Side-chain changes in a minibinder against a Micrococcales dimethyladenosine transferase

The starting design is a helical minibinder of 82 residues, modelled against a dimethyladenosine transferase from Micrococcales, possibly a single domain of that protein.

Target sequence: MTSPTPAPAGPTCVARQIVVDAAPTEVFALLANPHRHHEVDGSGTVKQDVIGPRRLAEGDRFRVSMRMLGIPYAITSTVTRLEDDRAIEWRHPGGHRWRWEFEPTGDGRTRVTETFDHTDSPSWLMRLIKAPERNAEGIEKSLARLQRLFADR

Starting design: SKVEELLFKITKLIERGLQEGNFDKAHKEIEALTKKKTGMSFDEYIKKVAGDPEYKYAYAVFIAAVANLMGFPVSVQDLLNQ

In silico complex, binder last:
């Protein structure tokens, strides 16, 4: 088991990567199904109701319900990039994107990179909530949980 | 309190900006409201509130609400422990 490490990222991105004991097709299949995202949710905060396809395609939308401080909230994301076994990206209505990239290591495992990309989000709001810093921690937790999920099988 | 009321109104303006996809308009409205109510820019006001122990909880609730509207699961508890 290894810890997540920084990955190369542009100035409006936060990225971390980890090696997972599974082939790219297996890891991709988990992330391509939004009904399974709770298995790797690094926050641990929500019981979720998901509406959407069980296998995402580019342009698809999916809705995740959550509750925060007694307030119900639902987020509808749009898949903006999908490359079978290589990449999935979706966009929040606020403009920021979540990107997952899967690279074979050559020994049957996968290097998984998770990126929070706030290029298209209002910088004043991202600064207000310290989104880059807060999401770095969440990304690291999600990646560690993903690694554990495949190690424990 | 007057702080809680202003922070709530700011949260509603952010929510509207999300719904309309127009954060530039929301930012301008927030600056105008904050200047009218406090005489300060938004950044000046938020720094003052963030640094004031009397408003620690109100600030934490505000940041958590805005973060959750933007899809970041931030808890009030974690913010209070900063």
């Amino acid at each position: 088991m290894t810890s997540p490490t920084p990955a190369p990222a542009g100035p409006t991105c936060v990225a971390r990567q980890i090696v997972v004991d599974a082939a790219p097709t297996e890891v991709f299949a988990l992330l391509a199904n939004p009904h399974r995202h709770h298995e790797v949710d690094g926050s641990g905060t929500v019981k979720q109701d998901v509406i959407g396809p069980r296998r995402l395609a580019e342009g698809d939308r999916f809705r995740v319900s959550m509750r925060m401080l007694g307030i119900p909230y639902a987020i509808t994301s749009t898949v903006t990039r999908l490359e079978d076994d290589r990449a999935i990206e979706w966009r929040h209505p606020g403009g920021h994107r979540w990107r997952w990239e899967f690279e074979p290591t050559g020994d049957g495992r996968t290097r998984v990179t998770e990126t929070f990309d706030h290029t298209d989000s209002p910088s004043w709001l991202m600064r207000l909530i310290k989104a880059p810093e807060r999401n770095a921690e969440g990304i690291e937790k999600s990646l560690a949980r993903l690694q554990r999920l495949f190690a424990d099988r | 309190s007057k702080v809680e009321e202003l922070l709530f109104k700011i949260t509603k303006l952010i929510e509207r900006g999300l719904q309309e996809g127009n954060f530039d308009k929301a930012h301008k409205e927030i600056e105008a409201l904050t200047k009218k109510k406090t005489g300060m820019s938004f950044d000046e006001y938020i720094k003052k509130v963030a640094g004031d122990p009397e408003y620690k909880y109100a600030y934490a609730v505000f940041i958590a609400a805005v973060a959750n509207l933007m899809g970041f699961p931030v808890s009030v508890q974690d913010l209070l422990n900063q």

The binder's first three helices gather around the target's helical residues W124, L125 and L128 and the neighbouring loops. Binder helix 4 lies across target L128, I129, M68 and Y73, and its M70 makes backbone hydrogen bonds to target H92 and H96. From the following loop, binder F72 reaches a largely aromatic patch around target H96, W98 and F116.

All structures and shifts in binding described here are computed predictions, with no measurement behind them. Each candidate is made from, and compared with, the incumbent, meaning the best design so far. Residues belong to the binder unless marked as the target's.

1. The first candidate is H27Y/A65R. H27 in helix 2 rests against target W124, while A65 in helix 4 has no steady partner. The pair is predicted to bind better and becomes the incumbent. Y27 stays against target W124, R65 grazes target M68, L69, I71 and Y73, and V61 gains contact with target L69. A broader ring or a longer reach could each add buried surface, but their contributions cannot be separated.

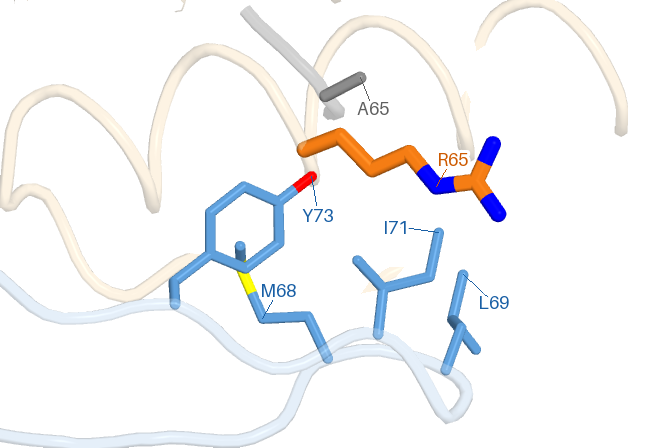
A65R near target M68, L69, I71 and Y73, with the old side chain gray, the new one orange and target residues blue. Throughout, dashed lines are the polar contacts of just the one model drawn; the text follows the consensus of the predictions, so the two can differ.

2. A67S adds a hydroxyl to a helix 4 alanine that touches target I129. The change is computed to be favorable and is carried forward. S67 only brushes that isoleucine, so the contacts do not explain the gain.

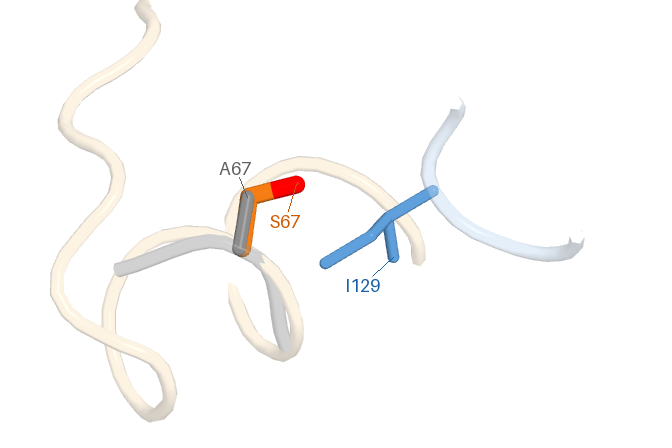
A67S beside target I129.

3. F72Y alters the loop ring lying among target H96, W98, F116, M126, I129, A131 and N135. This candidate underperforms in silico, and F72 stays. The tyrosine forms a hydrogen bond to target H96 but loses target M126. The bond may not repay the cost of bringing a hydroxyl into mostly nonpolar surroundings.

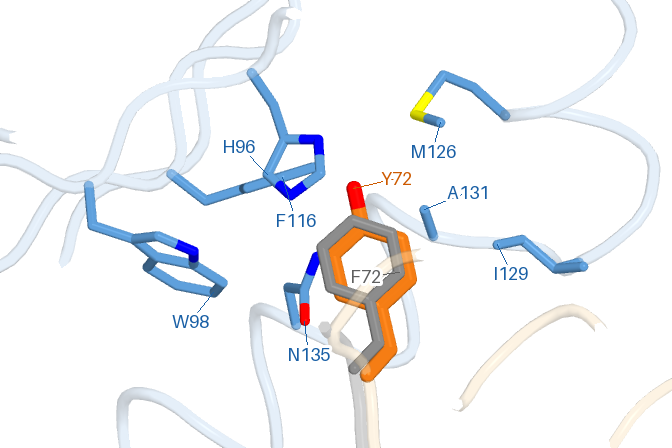
F72Y among target H96, W98, F116, M126 and I129.

4. L18Y/I30W enlarges L18 in helix 1, which meets target H92 and P93, and I30 in helix 2, which meets target W124. By the model, the candidate is far less likely to bind, and it is dropped. Y18 lies against target P93 and G94, and W30 against target W124, but I14 and F42 lose target W124 and I46 loses target L128. Added bulk at either site may pry neighbouring side chains off the target helix.

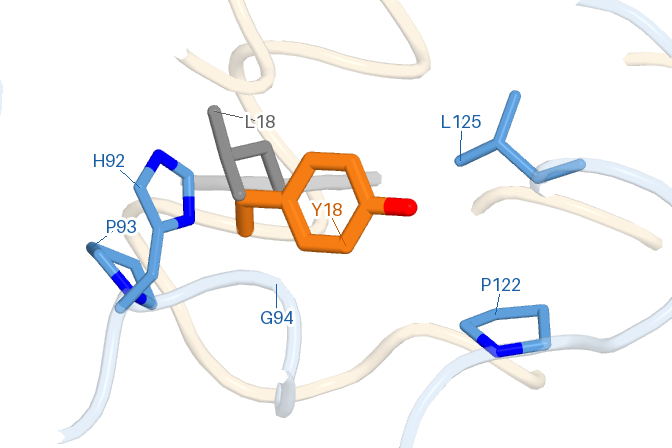
L18Y near target H92, P93 and G94.

5. Y27E/P73H replaces the ring beside target W124 and a loop proline touching target S43 and T45. Together the changes are expected to hurt, and neither is kept. H73 hydrogen-bonds to target Q48 and contacts target M66. E27 still meets target W124, but F23 and F42 no longer do. A carboxylate may suit this hydrophobic cluster poorly, or the loop may miss the stiffness of proline.

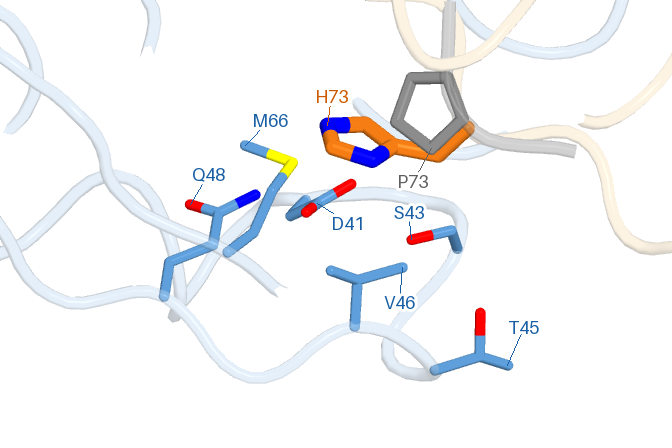
P73H with target S43, T45, Q48 and M66.

6. R65I exchanges a helix 4 arginine, now leaning on target I71, for a branched hydrophobic residue. Predicted binding is about the same, so R65 remains. I65 makes only glancing contact with target L69 and Y73, and the tie suggests that a positive charge is not essential here.

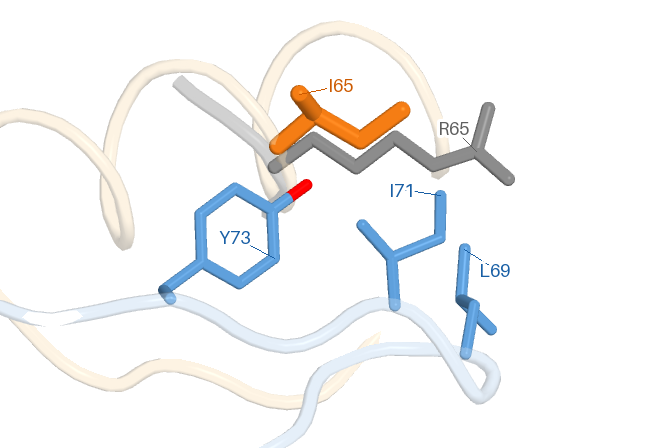
R65I near target L69, I71 and Y73.

7. N68F places a ring in helix 4 where asparagine meets target M68 and Y73. The change is computed to be neutral and is not adopted. F68 keeps target M68 and trades target Y73 for target T45 and M66, plausibly an even exchange.

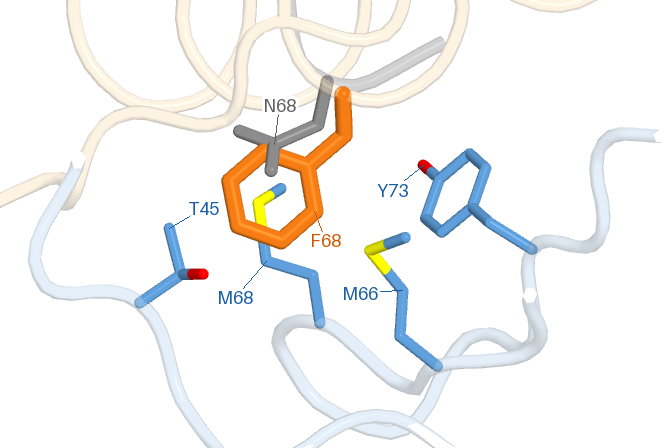
N68F among target T45, M66, M68 and Y73.

8. I46M/V74A involves I46 in helix 3, set against target L128, and the loop residue V74, which skims target M68. The candidate performs much like the incumbent in silico and is set aside. Both contacts persist, suggesting that methionine can supply similar nonpolar surface and that the valine contributes little.

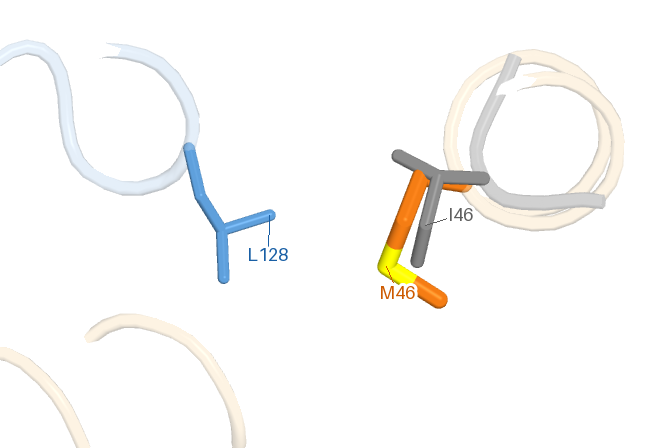
I46M beside target L128.

9. L79E introduces an acid in helix 5, where leucine lightly touches target R134. It is expected neither to help nor to hurt, and L79 stays. E79 forms a salt bridge with target R134, while Q82 loses its hydrogen bond to the same arginine. One polar interaction may simply displace another.

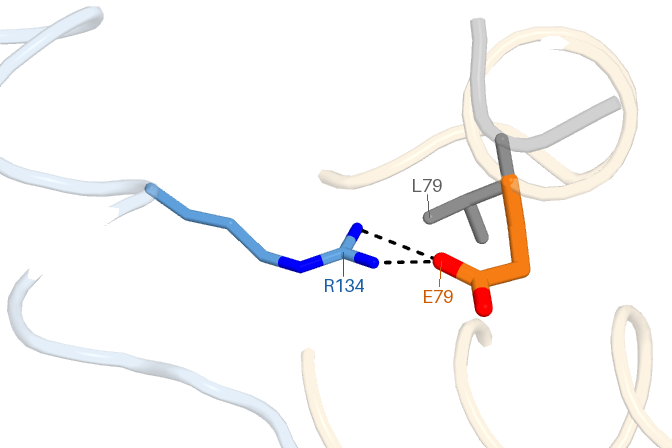
L79E beside target R134.

10. M70G removes a helix 4 side chain that contacts target G94, H96, L125 and I129, at a position whose backbone hydrogen-bonds to target H92 and H96. The candidate is predicted to bind far worse and is discarded. G70 retains only the bond to target H96; I14 also loses target L125, and F42 loses target W124. Glycine probably leaves a cavity and loosens the helix, with effects that spread across the interface.

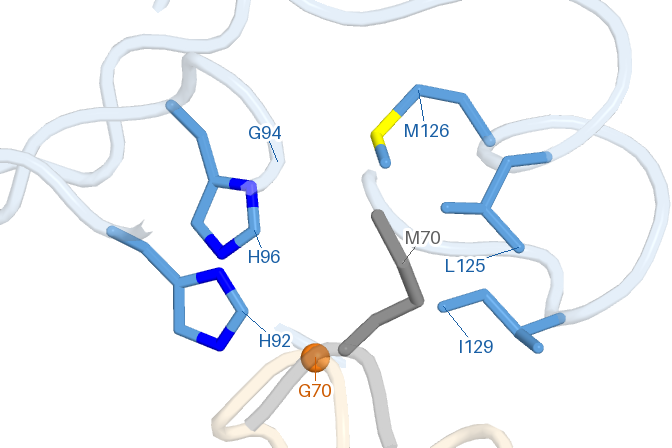
M70G among target H92, G94, H96, L125 and I129.

11. F23L shrinks a helix 2 residue lying against target P122, W124 and L125. By the model, binding is about as likely as before, and F23 is retained. L23 gives up target W124, reaches target G94 and holds the other contacts, so an aromatic ring seems dispensable here.

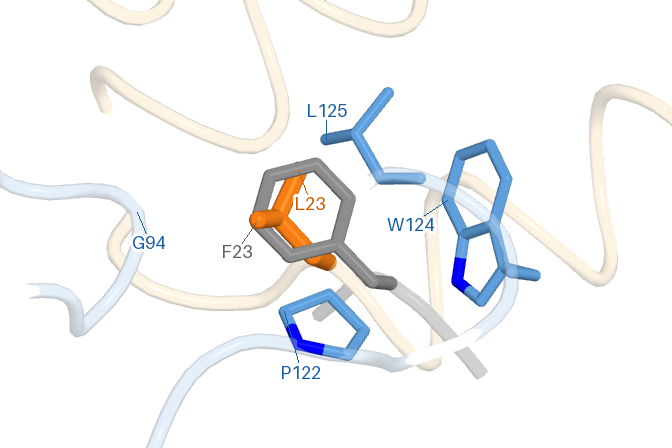
F23L with target G94, P122, W124 and L125.

12. F62L/L69F swaps residue types within helix 4. F62 touches target L128, while L69 touches target Y73 and makes a backbone hydrogen bond to target H92. The computed effect is negligible, and the incumbent stands. L62 has no steady target contact, whereas F69 preserves the leucine's interactions. Either both changes are mild or they offset each other.

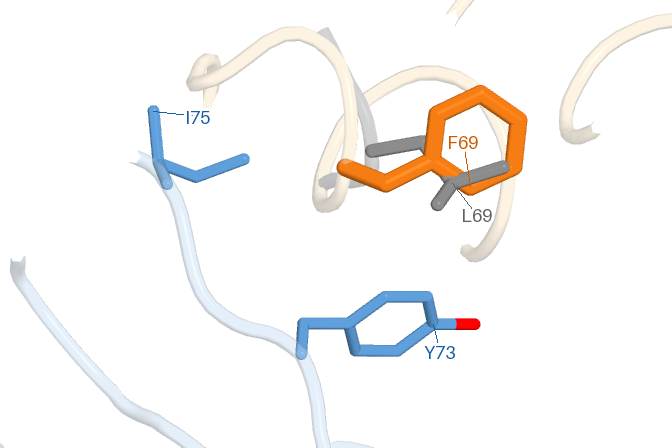
Binder L69F near target Y73 and I75.

13. F72H puts a smaller, polar ring into the patch around target H96, W98 and F116 that phenylalanine occupies. The change is computed to be unfavorable and is rejected. H72 gains a hydrogen bond to target N135 but loses target M126 and A131. As with tyrosine, a polar bond appears to be poor compensation for hydrophobic fit.

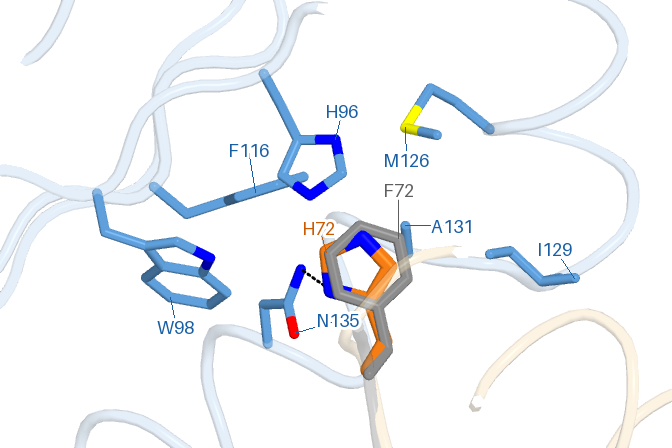
F72H among target H96, W98, F116, M126, A131 and N135.

14. V66A trims a helix 4 valine resting on target I129. This candidate outperforms the incumbent in silico and takes its place. A66 makes only faint contact with target I129, and I14 loses target W124, so the contacts offer no explanation. Alanine's greater helix propensity is one possible reason.

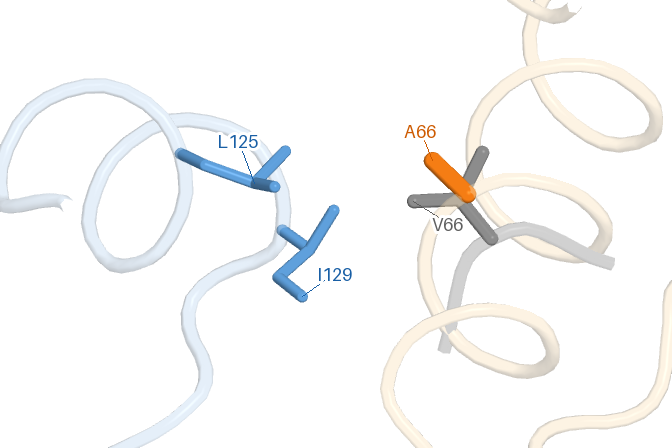
V66A near target L125 and I129.

15. F23Y/F62R changes the ring against target P122, W124 and L125 and the ring against target L128. The pair is expected to hurt greatly and is not carried forward. Y23 hydrogen-bonds to the backbone of target P93 and touches target G94 and P122, while R62 finds no steady partner. M70 and G71 gain backbone bonds to target G94 and H92 respectively, and I14 shifts from target L125 to target W124. Meanwhile I30 loses target W124 and F42 loses target L128. The added polarity may draw the binder toward the target loop at the expense of the hydrophobic helix, though neither change is isolated.

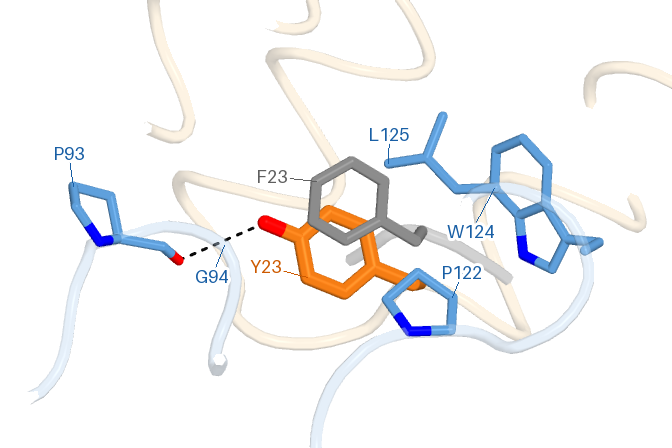
F23Y with target P93, G94, P122, W124 and L125.

16. F72Y is now made in the incumbent carrying A66, where F72 has the same partners as before. The candidate is predicted to bind far worse, and phenylalanine stays. This time Y72 forms no hydrogen bond and loses target H96, F116 and M126 while gaining target R134. The hydroxyl appears to displace the ring from its nonpolar site.

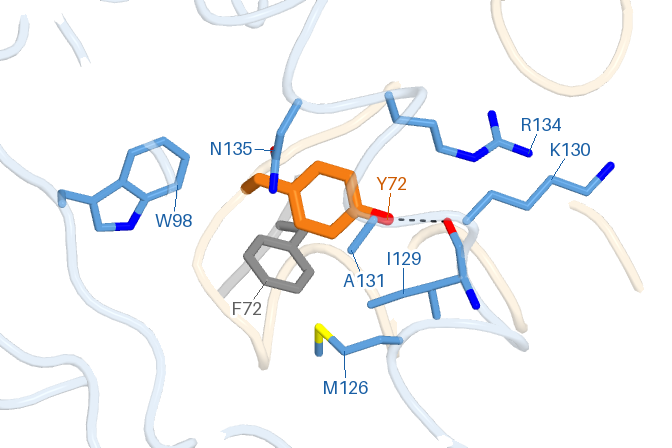
F72Y near target W98, M126, I129, R134 and N135.

17. F23W/N68Q enlarges the ring against target P122, W124 and L125 and lengthens the amide beside target M68 and Y73. In silico it roughly ties with the incumbent, which is kept. W23 hydrogen-bonds to the backbone of target G94 and holds target P122 and L125, but not W124. Q68 keeps the asparagine's partners, and F42 loses target L128. The gains and losses may cancel.

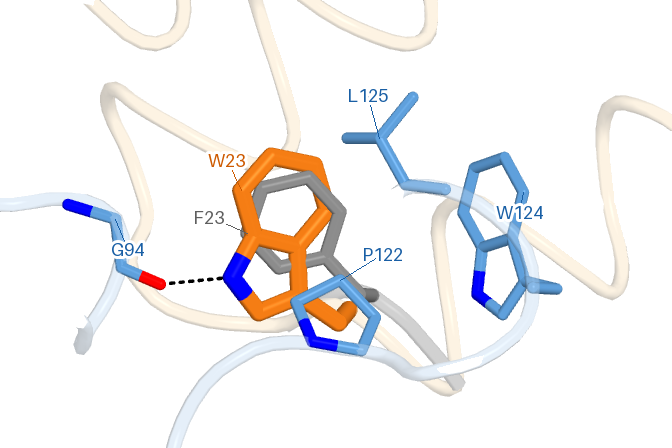
F23W with target G94, P122, W124 and L125.

18. L79Y brings an aromatic ring to the helix 5 position that skims target R134. Predicted binding hardly moves, and the change is passed over. Y79 is just as loosely engaged with the arginine, consistent with a peripheral position.

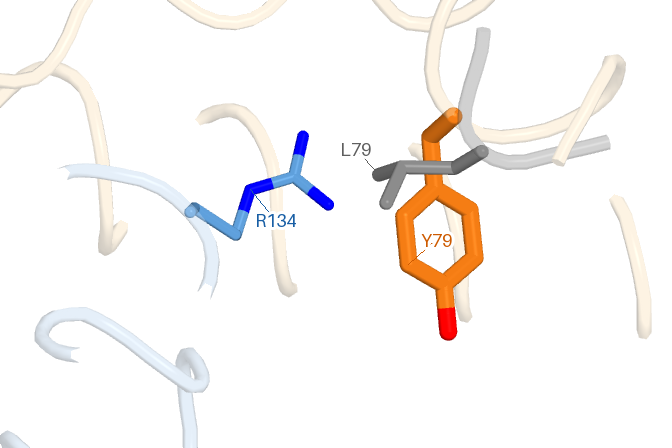
L79Y beside target R134.

19. Q82W replaces the terminal glutamine, which hydrogen-bonds to target R134. The model finds the candidate about equally likely to bind, so Q82 remains. W82 lies along target E133, R134 and E137, and L79 settles against target R134. The new packing seems only to make up for the lost bond.

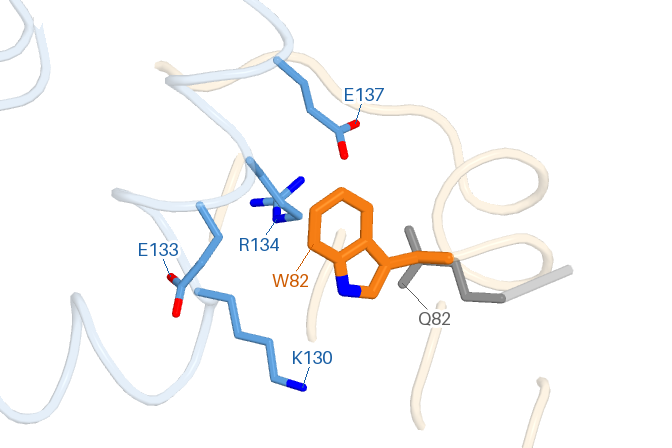
Q82W near target E133, R134 and E137.

The best design overall is candidate 14, which carries H27Y/A65R/V66A/A67S. It is predicted to bind far better than the starting design, and its interface is modelled with confidence.

Final sequence: SKVEELLFKITKLIERGLQEGNFDKAYKEIEALTKKKTGMSFDEYIKKVAGDPEYKYAYAVFIARASNLMGFPVSVQDLLNQ

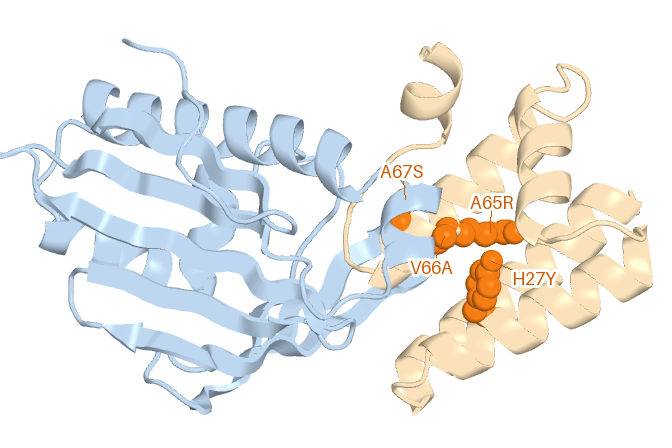
The whole final complex, with the target pale blue, the binder pale orange and side chains that differ from the start as orange spheres.

Against this target, the predictions favor a hydrophobic interface anchored by M70 and F72. Methionine covers target G94, L125 and I129 while its backbone bonds to target H92 and H96, and phenylalanine suits the patch around target W98 and F116 better than either polar ring tried. Around target W124, L125 and L128, the favored design keeps a largely nonpolar cluster of I14, F23, Y27, I30, F42, I46, F62 and I63. Next to target I129, the predictions prefer the small residues A66 and S67, and they favor Y27 and R65 as a pair, although isoleucine serves about equally at 65. Position 23 accepts other hydrophobic residues, and 68, 79 and 82 tolerate varied chemistry without predicted gain.

The predictions argue against removing the side chain at 70 or adding polarity at 72. They also disfavor the paired changes that add bulk (L18Y/I30W) or charge and polarity (Y27E/P73H, F23Y/F62R) in and around the cluster. A new hydrogen bond or salt bridge is not expected to help when it displaces an existing bond or costs hydrophobic contact.